Researcher: The target is a NUDIX family hydrolase from the Terrabacteria group.

Target sequence: MKELWDAYDKDINKQELTLVRGEKIPKGYYHLVSEIIVYHKDKIILLTQRSFDKKIAPGLYEASSSGSVLKGETPLEAAKRELYEETGIKVTELIPTYKEIHEEFQTIFYGFIAKVDIQKDSIVLQKEETINYIWLSKEELLKLIQTDKYIPSHIKRLKEGLEKLDD

Starting nanobody, numbered sequentially rather than by an antibody scheme: ELQLVESGGGLVQAGGSLTVSCAASGRTYDADLLGWSRQAPGKERELVAGIAPGGRTHYADTVKGRFTISRDNAKNTLYLQMNSLKPEDTAMYYCAAVFDLSRDDDAAYWGQGTQVTVSG

Computed backbone of the complex, before any changes:
Amino acid sequence: MKELWDAYDKDINKQELTLVRGEKIPKGYYHLVSEIIVYHKDKIILLTQRSFDKKIAPGLYEASSSGSVLKGETPLEAAKRELYEETGIKVTELIPTYKEIHEEFQTIFYGFIAKVDIQKDSIVLQKEETINYIWLSKEELLKLIQTDKYIPSHIKRLKEGLEKLDD
Amino acid sequence: ELQLVESGGGLVQAGGSLTVSCAASGRTYDADLLGWSRQAPGKERELVAGIAPGGRTHYADTVKGRFTISRDNAKNTLYLQMNSLKPEDTAMYYCAAVFDLSRDDDAAYWGQGTQVTVSG
Repeated sequence: MKELWDAYDKDINKQELTLVRGEKIPKGYYHLVSEIIVYHKDKIILLTQRSFDKKIAPGLYEASSSGSVLKGETPLEAAKRELYEETGIKVTELIPTYKEIHEEFQTIFYGFIAKVDIQKDSIVLQKEETINYIWLSKEELLKLIQTDKYIPSHIKRLKEGLEKLDD
Repeated sequence: ELQLVESGGGLVQAGGSLTVSCAASGRTYDADLLGWSRQAPGKERELVAGIAPGGRTHYADTVKGRFTISRDNAKNTLYLQMNSLKPEDTAMYYCAAVFDLSRDDDAAYWGQGTQVTVSG
């Protein structure tokens, strides 16, 4: 079963090409990824912990959810889908934060904030993907990223998203 | 920019030792996993050793106890110390930096490799 993506140019115009996860992306084309920070009304941030069975970043934390934009989806639609699948959180709106191009891997990252007023123990994890969750204040999260427990390549984008929490 | 440059390969007698190194750019060195893979003629590329930013290491069963991966953060350099070398360790050794793109997707940047040949 192959996962399909729409191809985009560097100015984010959809192209007539379909990409396949795991296959080389032709030069000049990009795939999109959505990343979501969940921010509770109590000023705490949801972190999810990857399964120790994952190839990359096993057992590490991220705030909060992420996933590829599938063929036929917008980044916003993908963000809502990934958030629900990974945490059980349903949202009607997301606040866009950043857009970052990673030229070497031909990926454009779209950041979002999900502001929630849910019960903190209502998280429903996707067991085979995610093994735990915690809620941290911004200060506690900024301390955590100084350790070896957070996914290192996400930290720069996380900081961009954290600057937008109270906009 | 991403940059990985391997060095230190060469010819060594069976039972000998060799260290290969990989100079990395700062962005490459900040990958979610740094590692070494090898490819012998006619064989598929094989992960040999990996090291996470926090220092946790992983080794293929075929090299455990003989190979040691390490990193020098001040020099942005990755090392593989190879002891008790065997002819079957003969391969092109590649440095790799692996980046998480999403929970189900990642990308690797590879160096051009350094040849290790074990004779006898």

Modeller: Every structure and outcome here is a computed prediction, and none rests on a measurement.

Researcher: What does Arg56→Met + Asp100→Leu in the binder do to the interaction with the target?

Modeller: It tightens the predicted interaction. In CDR3, Asp100 forms a salt bridge with target Arg50 and a hydrogen bond to His154. Leucine instead packs against target Arg50, Ile56 and Ile151 while its backbone bonds to His154, suggesting that this pocket suits a hydrophobic group despite the nearby charge. In CDR2, Met56 gives up arginine's hydrogen bond to the target Pro58 backbone and finds no steady partner. Neither mutation can be credited alone, and both carry forward in the current lead.

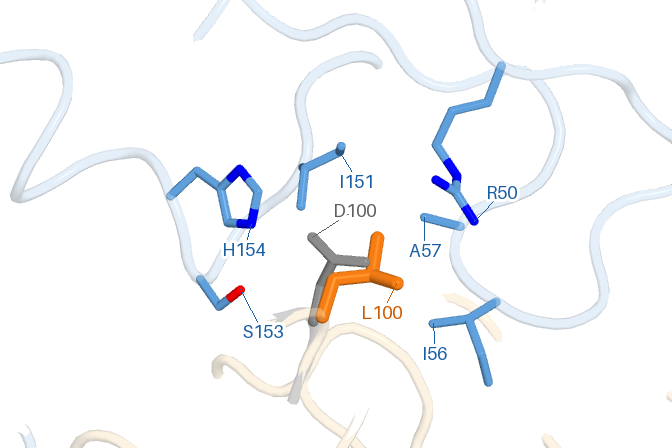
Asp100→Leu among target Arg50, Ile56, Ile151 and His154, with the old side chain gray, the new one orange and target residues blue. Throughout, dashed lines are the polar contacts of just the one model drawn; the text goes by what most predictions agree on, which may be fewer bonds.

Researcher: Does Ala31→Trp + Arg103→His hurt binding?

Modeller: No, predicted binding is essentially unchanged. Binder position 31 only grazes target Pro152 with either side chain. His103 loses arginine's salt bridge to target Glu86 and hydrogen bond to Thr130, but bonds to Glu62 and keeps the backbone hydrogen bonds to Arg50 and Ser66. One polar contact may be compensating for another. The current lead stays.

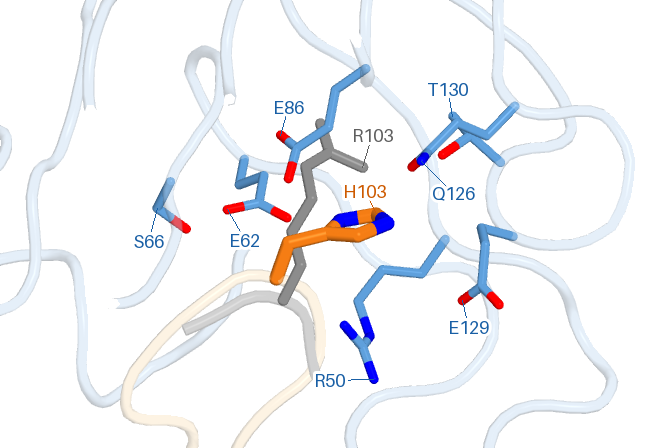
Arg103→His near target Arg50, Glu62, Ser66 and Glu86.

Researcher: Characterise the effect of Asp30→Trp + Leu100→Asp on binding.

Modeller: Unfavourable: modelled binding suffers, and neither is kept. Aspartate at 100 restores the salt bridge to target Arg50 but loses leucine's packing on Arg50 and Ile151. Trp30, like the aspartate it replaces, hardly reaches target Pro152 and Ser153. The likelier cause is therefore position 100, where a charge pair may not repay the cost of stripping water from a carboxylate.

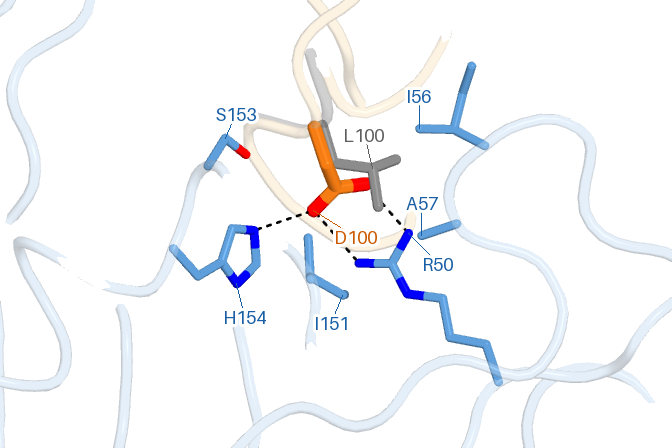
Leu100→Asp among target Arg50, Ile56, Ile151 and His154.

Researcher: Is binding lost with Phe99→Thr + Ala107→Pro?

Modeller: Yes, predicted binding declines, so the current lead stands. Both positions still touch target Phe105, but Thr99 lacks phenylalanine's contact with target Ser153. Binder Leu100 also leaves target Ile56, and binder Arg103 loses its backbone bond to target Ser66. A smaller side chain and a rigid proline may together reshape CDR3.

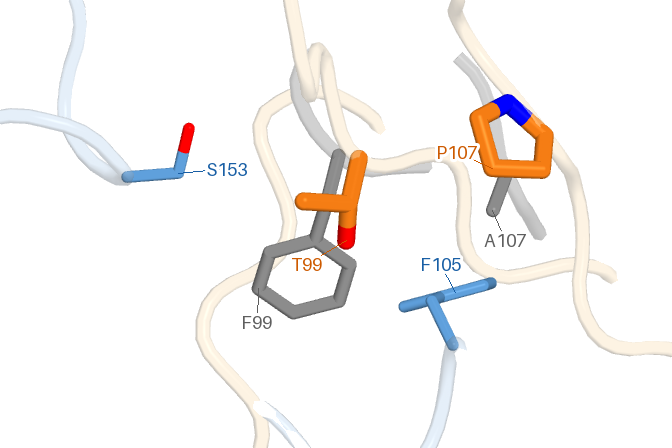
Phe99→Thr + Ala107→Pro beside target Phe105 and Ser153.

Researcher: What does Leu33→Gln do to affinity for the target?

Modeller: It raises the predicted affinity, and this variant becomes the current lead. Leucine at this CDR1 position rests against target Ile56. Glutamine keeps that contact and adds a hydrogen bond to the target Ala57 backbone, which a hydrocarbon side chain cannot make. That bond plausibly explains the gain, along with new CDR2 packing on target Phe52 and Pro58.

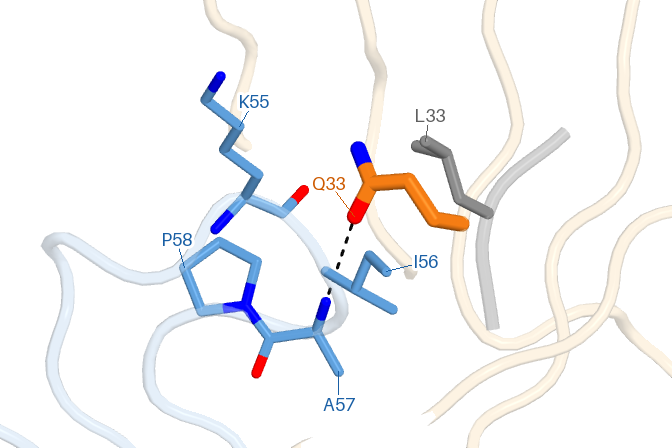
Leu33→Gln alongside target Lys55, Ile56, Ala57 and Pro58.

Researcher: Say what Asp32→His + Phe99→His does to the interaction.

Modeller: It is predicted to loosen it greatly, and both are dropped. In the current lead, Asp32 touches target Ile151 and hydrogen-bonds to both the side chain and backbone of Ser153, while binder Phe99 lies against target Phe105. The variant cannot be placed reliably on the target, so there are no new contacts to show which histidine is responsible.

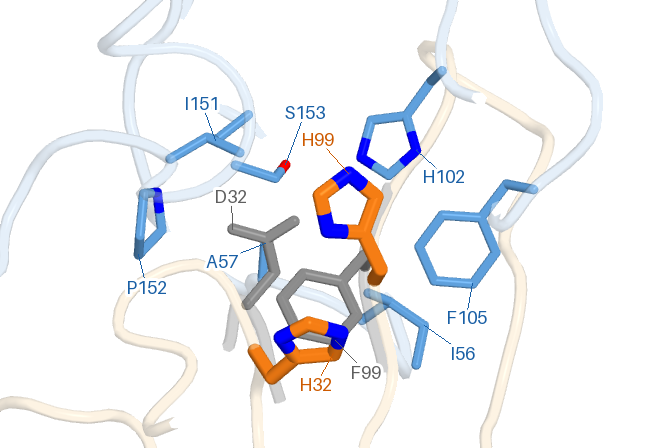
Asp32→His + Phe99→His with target Phe105, Ile151 and Ser153.

Researcher: Does Ser102→Met + Ala107→Asp hurt binding?

Modeller: Yes, it hurts predicted binding and is set aside. Ser102 touches target Gly67, and methionine extends that to Val33, Ser66 and Ser68. Asp107 still meets target Phe105, but puts a charge where alanine offers a methyl group. Binder Asp105 and Asp106 also lose their packing on target Trp5 and Ile56, respectively. Either crowding at 102 or a carboxylate against an aromatic ring could outweigh the added contacts.

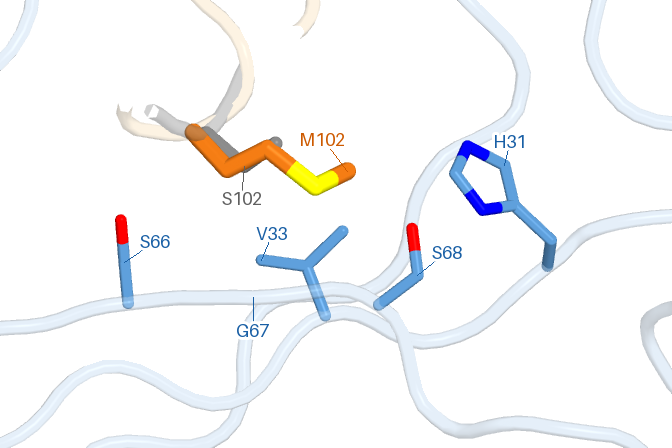
Ser102→Met near target Val33, Ser66, Gly67 and Ser68.

Researcher: How would you characterise Asp32→Gly + Met56→Ile?

Modeller: Unfavourable: computed binding suffers, and the current lead remains. Gly32 makes a backbone-to-backbone hydrogen bond with target Ala57, but aspartate's bonds to target Ser153 disappear. Binder Gln33 also switches from the backbone of target Ala57 to that of Lys55. At binder position 56, both side chains pack on target Phe52 and Pro58, so the glycine looks more suspect.

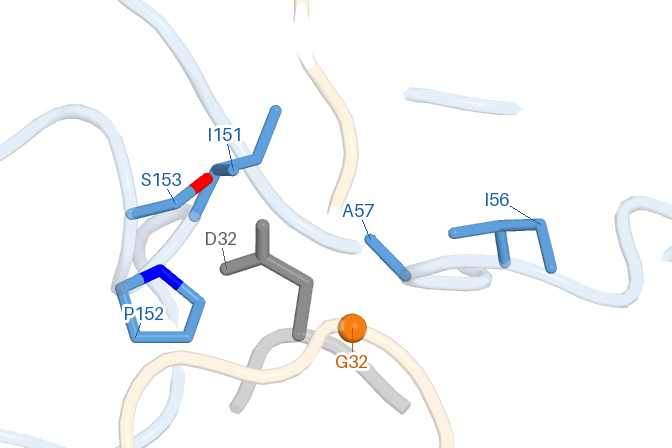
Asp32→Gly with target Ala57, Ile151 and Ser153.

Researcher: Is binding lost with Arg103→Ser + Asp105→Glu?

Modeller: No, it's preserved in the prediction, though neither is adopted. Ser103 replaces the salt bridge to target Glu86 with a hydrogen bond and retains the backbone bonds to Arg50 and Ser66. Glu105 stays on target Trp5, trading contact with Arg21 for hydrogen bonds to His31 and Ser68. Arginine, histidine and serine at binder position 103 all share those backbone bonds, which may matter more than its charge.

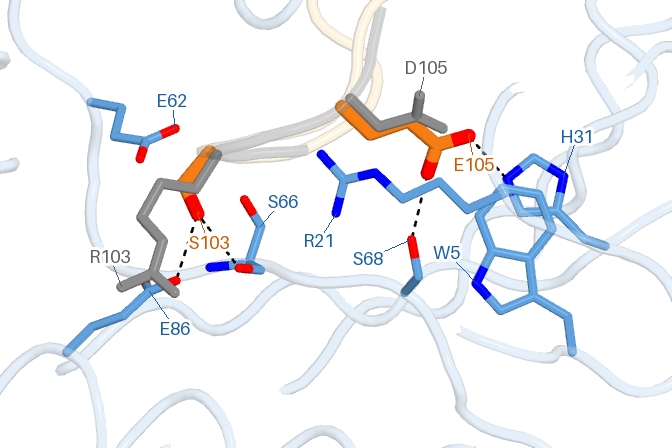
Arg103→Ser + Asp105→Glu among target Trp5, His31, Ser66, Ser68 and Glu86.

Researcher: What does Met56→Ile + His58→Tyr do to affinity?

Modeller: It raises the computed affinity, and both join the current lead. The binder's Ile56 keeps methionine's contacts with target Phe52 and Pro58. His58 scarcely reaches target Lys55, whereas tyrosine packs against it, perhaps because a larger ring suits lysine's long hydrocarbon stem. Binder Gln33 also gains a bond to the backbone of that lysine. Tyrosine makes the more visible change, but its contribution isn't isolated.

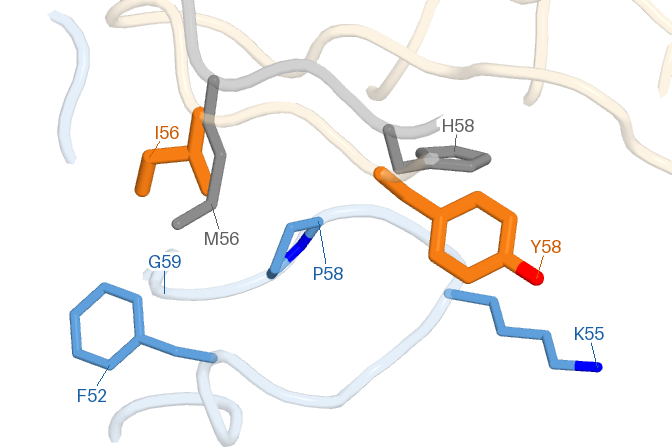
Met56→Ile + His58→Tyr beside target Phe52, Lys55 and Pro58.

Researcher: Say what Gly54→Leu + Ala107→Phe does to the interaction.

Modeller: It loosens the modelled interaction, so neither carries forward. Gly54 in CDR2 only brushes target Asp148, while leucine reaches Leu60, Asp148 and Lys149. Phe107 keeps alanine's contact with target Phe105, but binder Tyr109 loses its own contact with that ring. The new phenylalanine may displace its neighbour, or CDR2 may need glycine's backbone freedom.

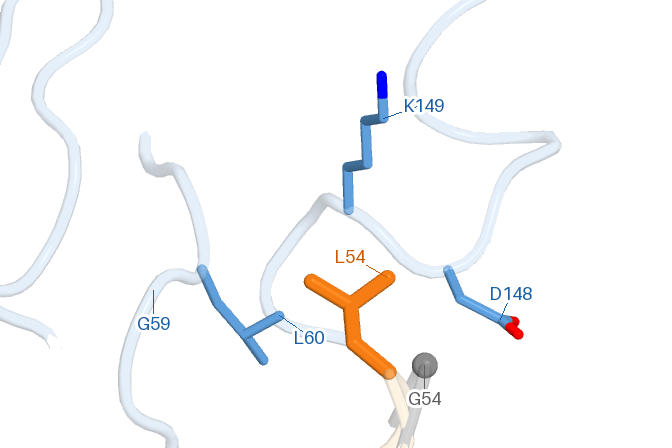
Gly54→Leu near target Leu60, Asp148 and Lys149.

Researcher: Does Gln33→Lys hurt binding?

Modeller: Yes, it hurts predicted binding, and Gln33 stays. Lysine still lies against target Ile56, but loses the hydrogen bonds to the backbone of Lys55 and Ala57. Binder Tyr58 also slips off target Lys55. Since leucine and lysine both pack here and both fare worse than glutamine, the amide's ability to donate and accept hydrogen bonds is probably what counts.

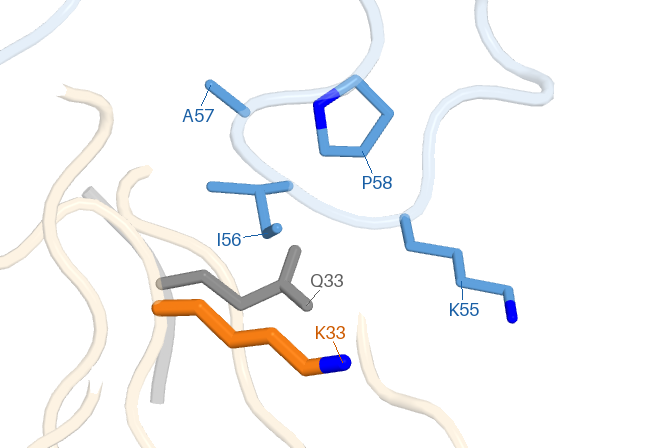
Gln33→Lys alongside target Lys55, Ile56 and Ala57.

Researcher: Characterise the effect of Arg27→Lys.

Modeller: Neutral: expected binding is essentially unaltered, and the current lead stands. Arg27 in CDR1 makes only glancing contact with target His102 and Glu104, and lysine has no steady partner. There seems to be little to lose at this edge.

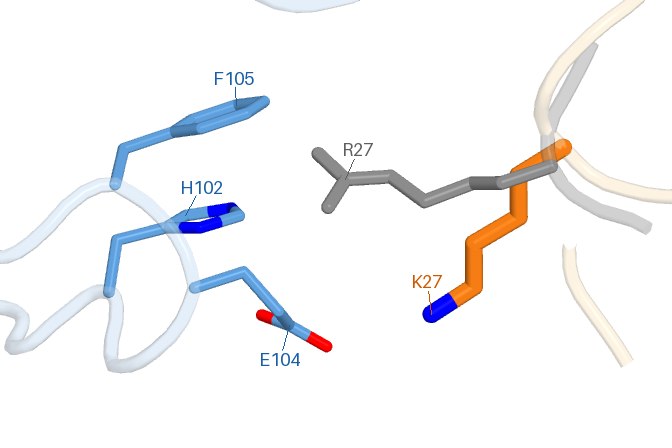
Arg27→Lys with target His102, Glu104 and Phe105.

Researcher: Is binding lost with Asp30→Tyr + Leu100→Phe?

Modeller: Yes, predicted binding declines sharply, and the pair is dropped. Binder position 30 remains at the fringe of target Pro152 and Ser153. Phe100 packs on target Arg50, Ile151 and His154 and keeps its backbone bond, but loses leucine's contacts with target Ile56 and Ala57. The pocket may fit a branched side chain better than a flat ring, although a cost from Tyr30 can't be excluded.

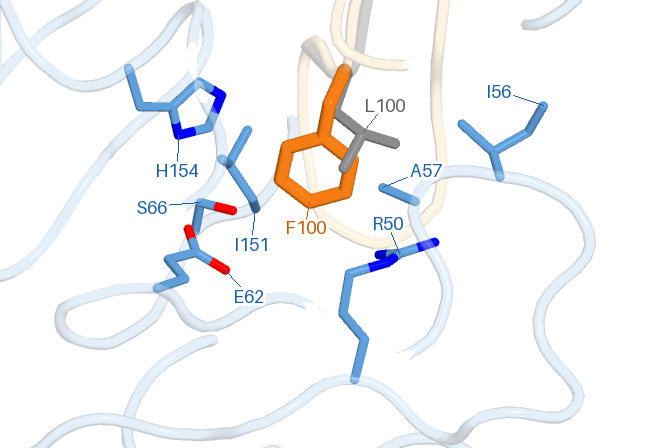
Leu100→Phe among target Arg50, Ile56, Ala57, Ile151 and His154.

Researcher: What does Tyr109→His do to affinity?

Modeller: Nothing meaningful; predicted affinity holds steady, and Tyr109 remains. At this end of CDR3, histidine preserves tyrosine's hydrogen bond and packing with target Glu104 but no longer touches Phe105. That ring contact appears dispensable, so its loss alone probably doesn't explain the earlier Phe107 variant.

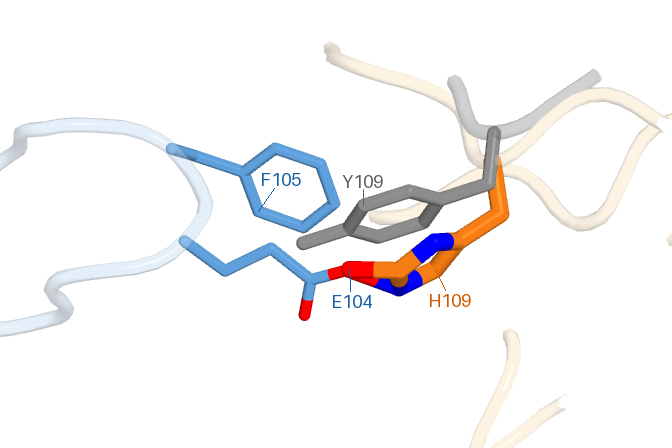
Tyr109→His beside target Glu104 and Phe105.

Researcher: Say what Val98→Ile does to the interaction.

Modeller: Nothing notable; the modelled interaction holds. Both branched side chains rest on target Ile56, and the extra carbon finds no new partner. The current lead keeps valine.

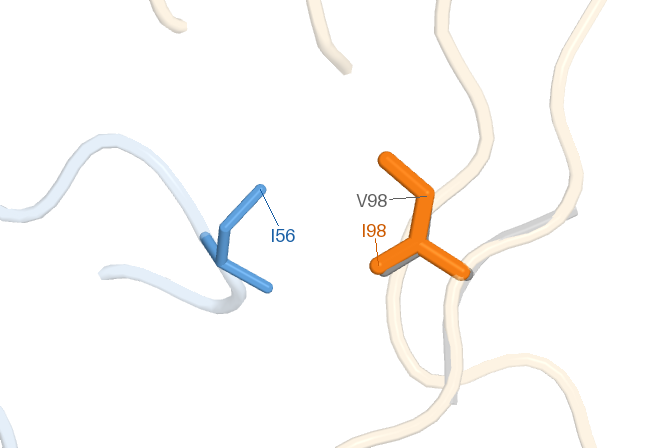
Val98→Ile next to target Ile56.

Researcher: Does Asp32→Trp + Leu101→Ile hurt binding?

Modeller: Yes, it hurts predicted binding badly, and neither is kept. Trp32 lies against target Phe105, abandoning aspartate's bonds to Ser153 and packing on Ile151 and Pro152. Ile101 retains leucine's contact with target Phe105 and adds Thr107 and Phe109, while binder Pro53 comes away from target Leu60 and Asp148. Every variant replacing Asp32 fares worse, which suggests an anchoring role, though each carries a second mutation.

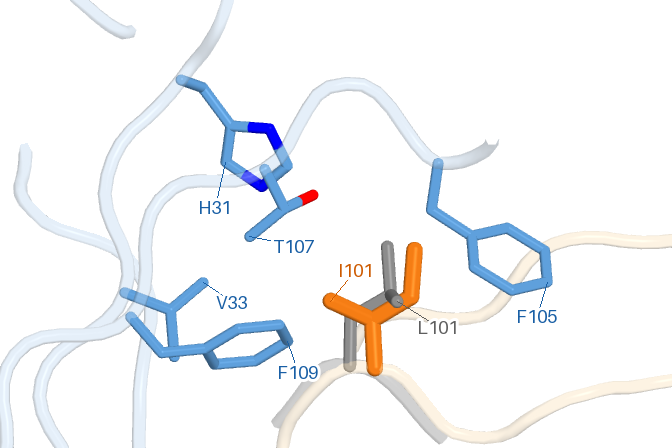
Leu101→Ile near target Phe105, Thr107 and Phe109.

Researcher: Which design ranks best overall?

Modeller: The one carrying Leu33→Gln + Arg56→Ile + His58→Tyr + Asp100→Leu. Its predicted binding is far better than the starting nanobody's, and its interface is modelled with confidence.

Its sequence: ELQLVESGGGLVQAGGSLTVSCAASGRTYDADQLGWSRQAPGKERELVAGIAPGGITYYADTVKGRFTISRDNAKNTLYLQMNSLKPEDTAMYYCAAVFLLSRDDDAAYWGQGTQVTVSG

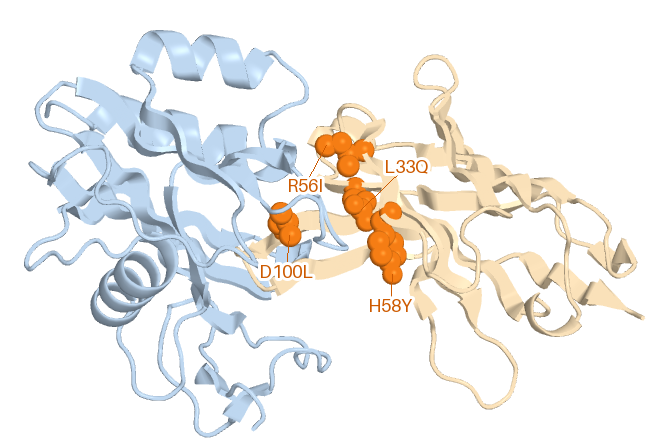
The whole final complex, with the target pale blue, the binder pale orange and side chains that differ from the start as orange spheres.

Researcher: What does this target want from a binder?

Modeller: In CDR1, the predictions favour precise polar partners: Asp32 for target Ser153, and Gln33 for the backbone of target Lys55 and Ala57. In CDR2, they favour a hydrophobic residue at 56 against target Phe52 and Pro58, together with Tyr58 on target Lys55. In CDR3, they favour a medium-sized aliphatic Leu100 among target Arg50, Ile56 and Ile151, with aromatic Phe99 and small Ala107 against target Phe105, and backbone bonds from position 103 to target Arg50 and Ser66. Of these preferences, only Gln33 rests on single mutations.

Binder positions 27, 31, 98, 103, 105 and 109 tolerate the substitutions tried. With the caution that paired mutations demand, the predictions argue against replacing Asp32 or Phe99, putting aspartate or phenylalanine at 100, and enlarging 54, 102 or 107 simply to touch more of the target.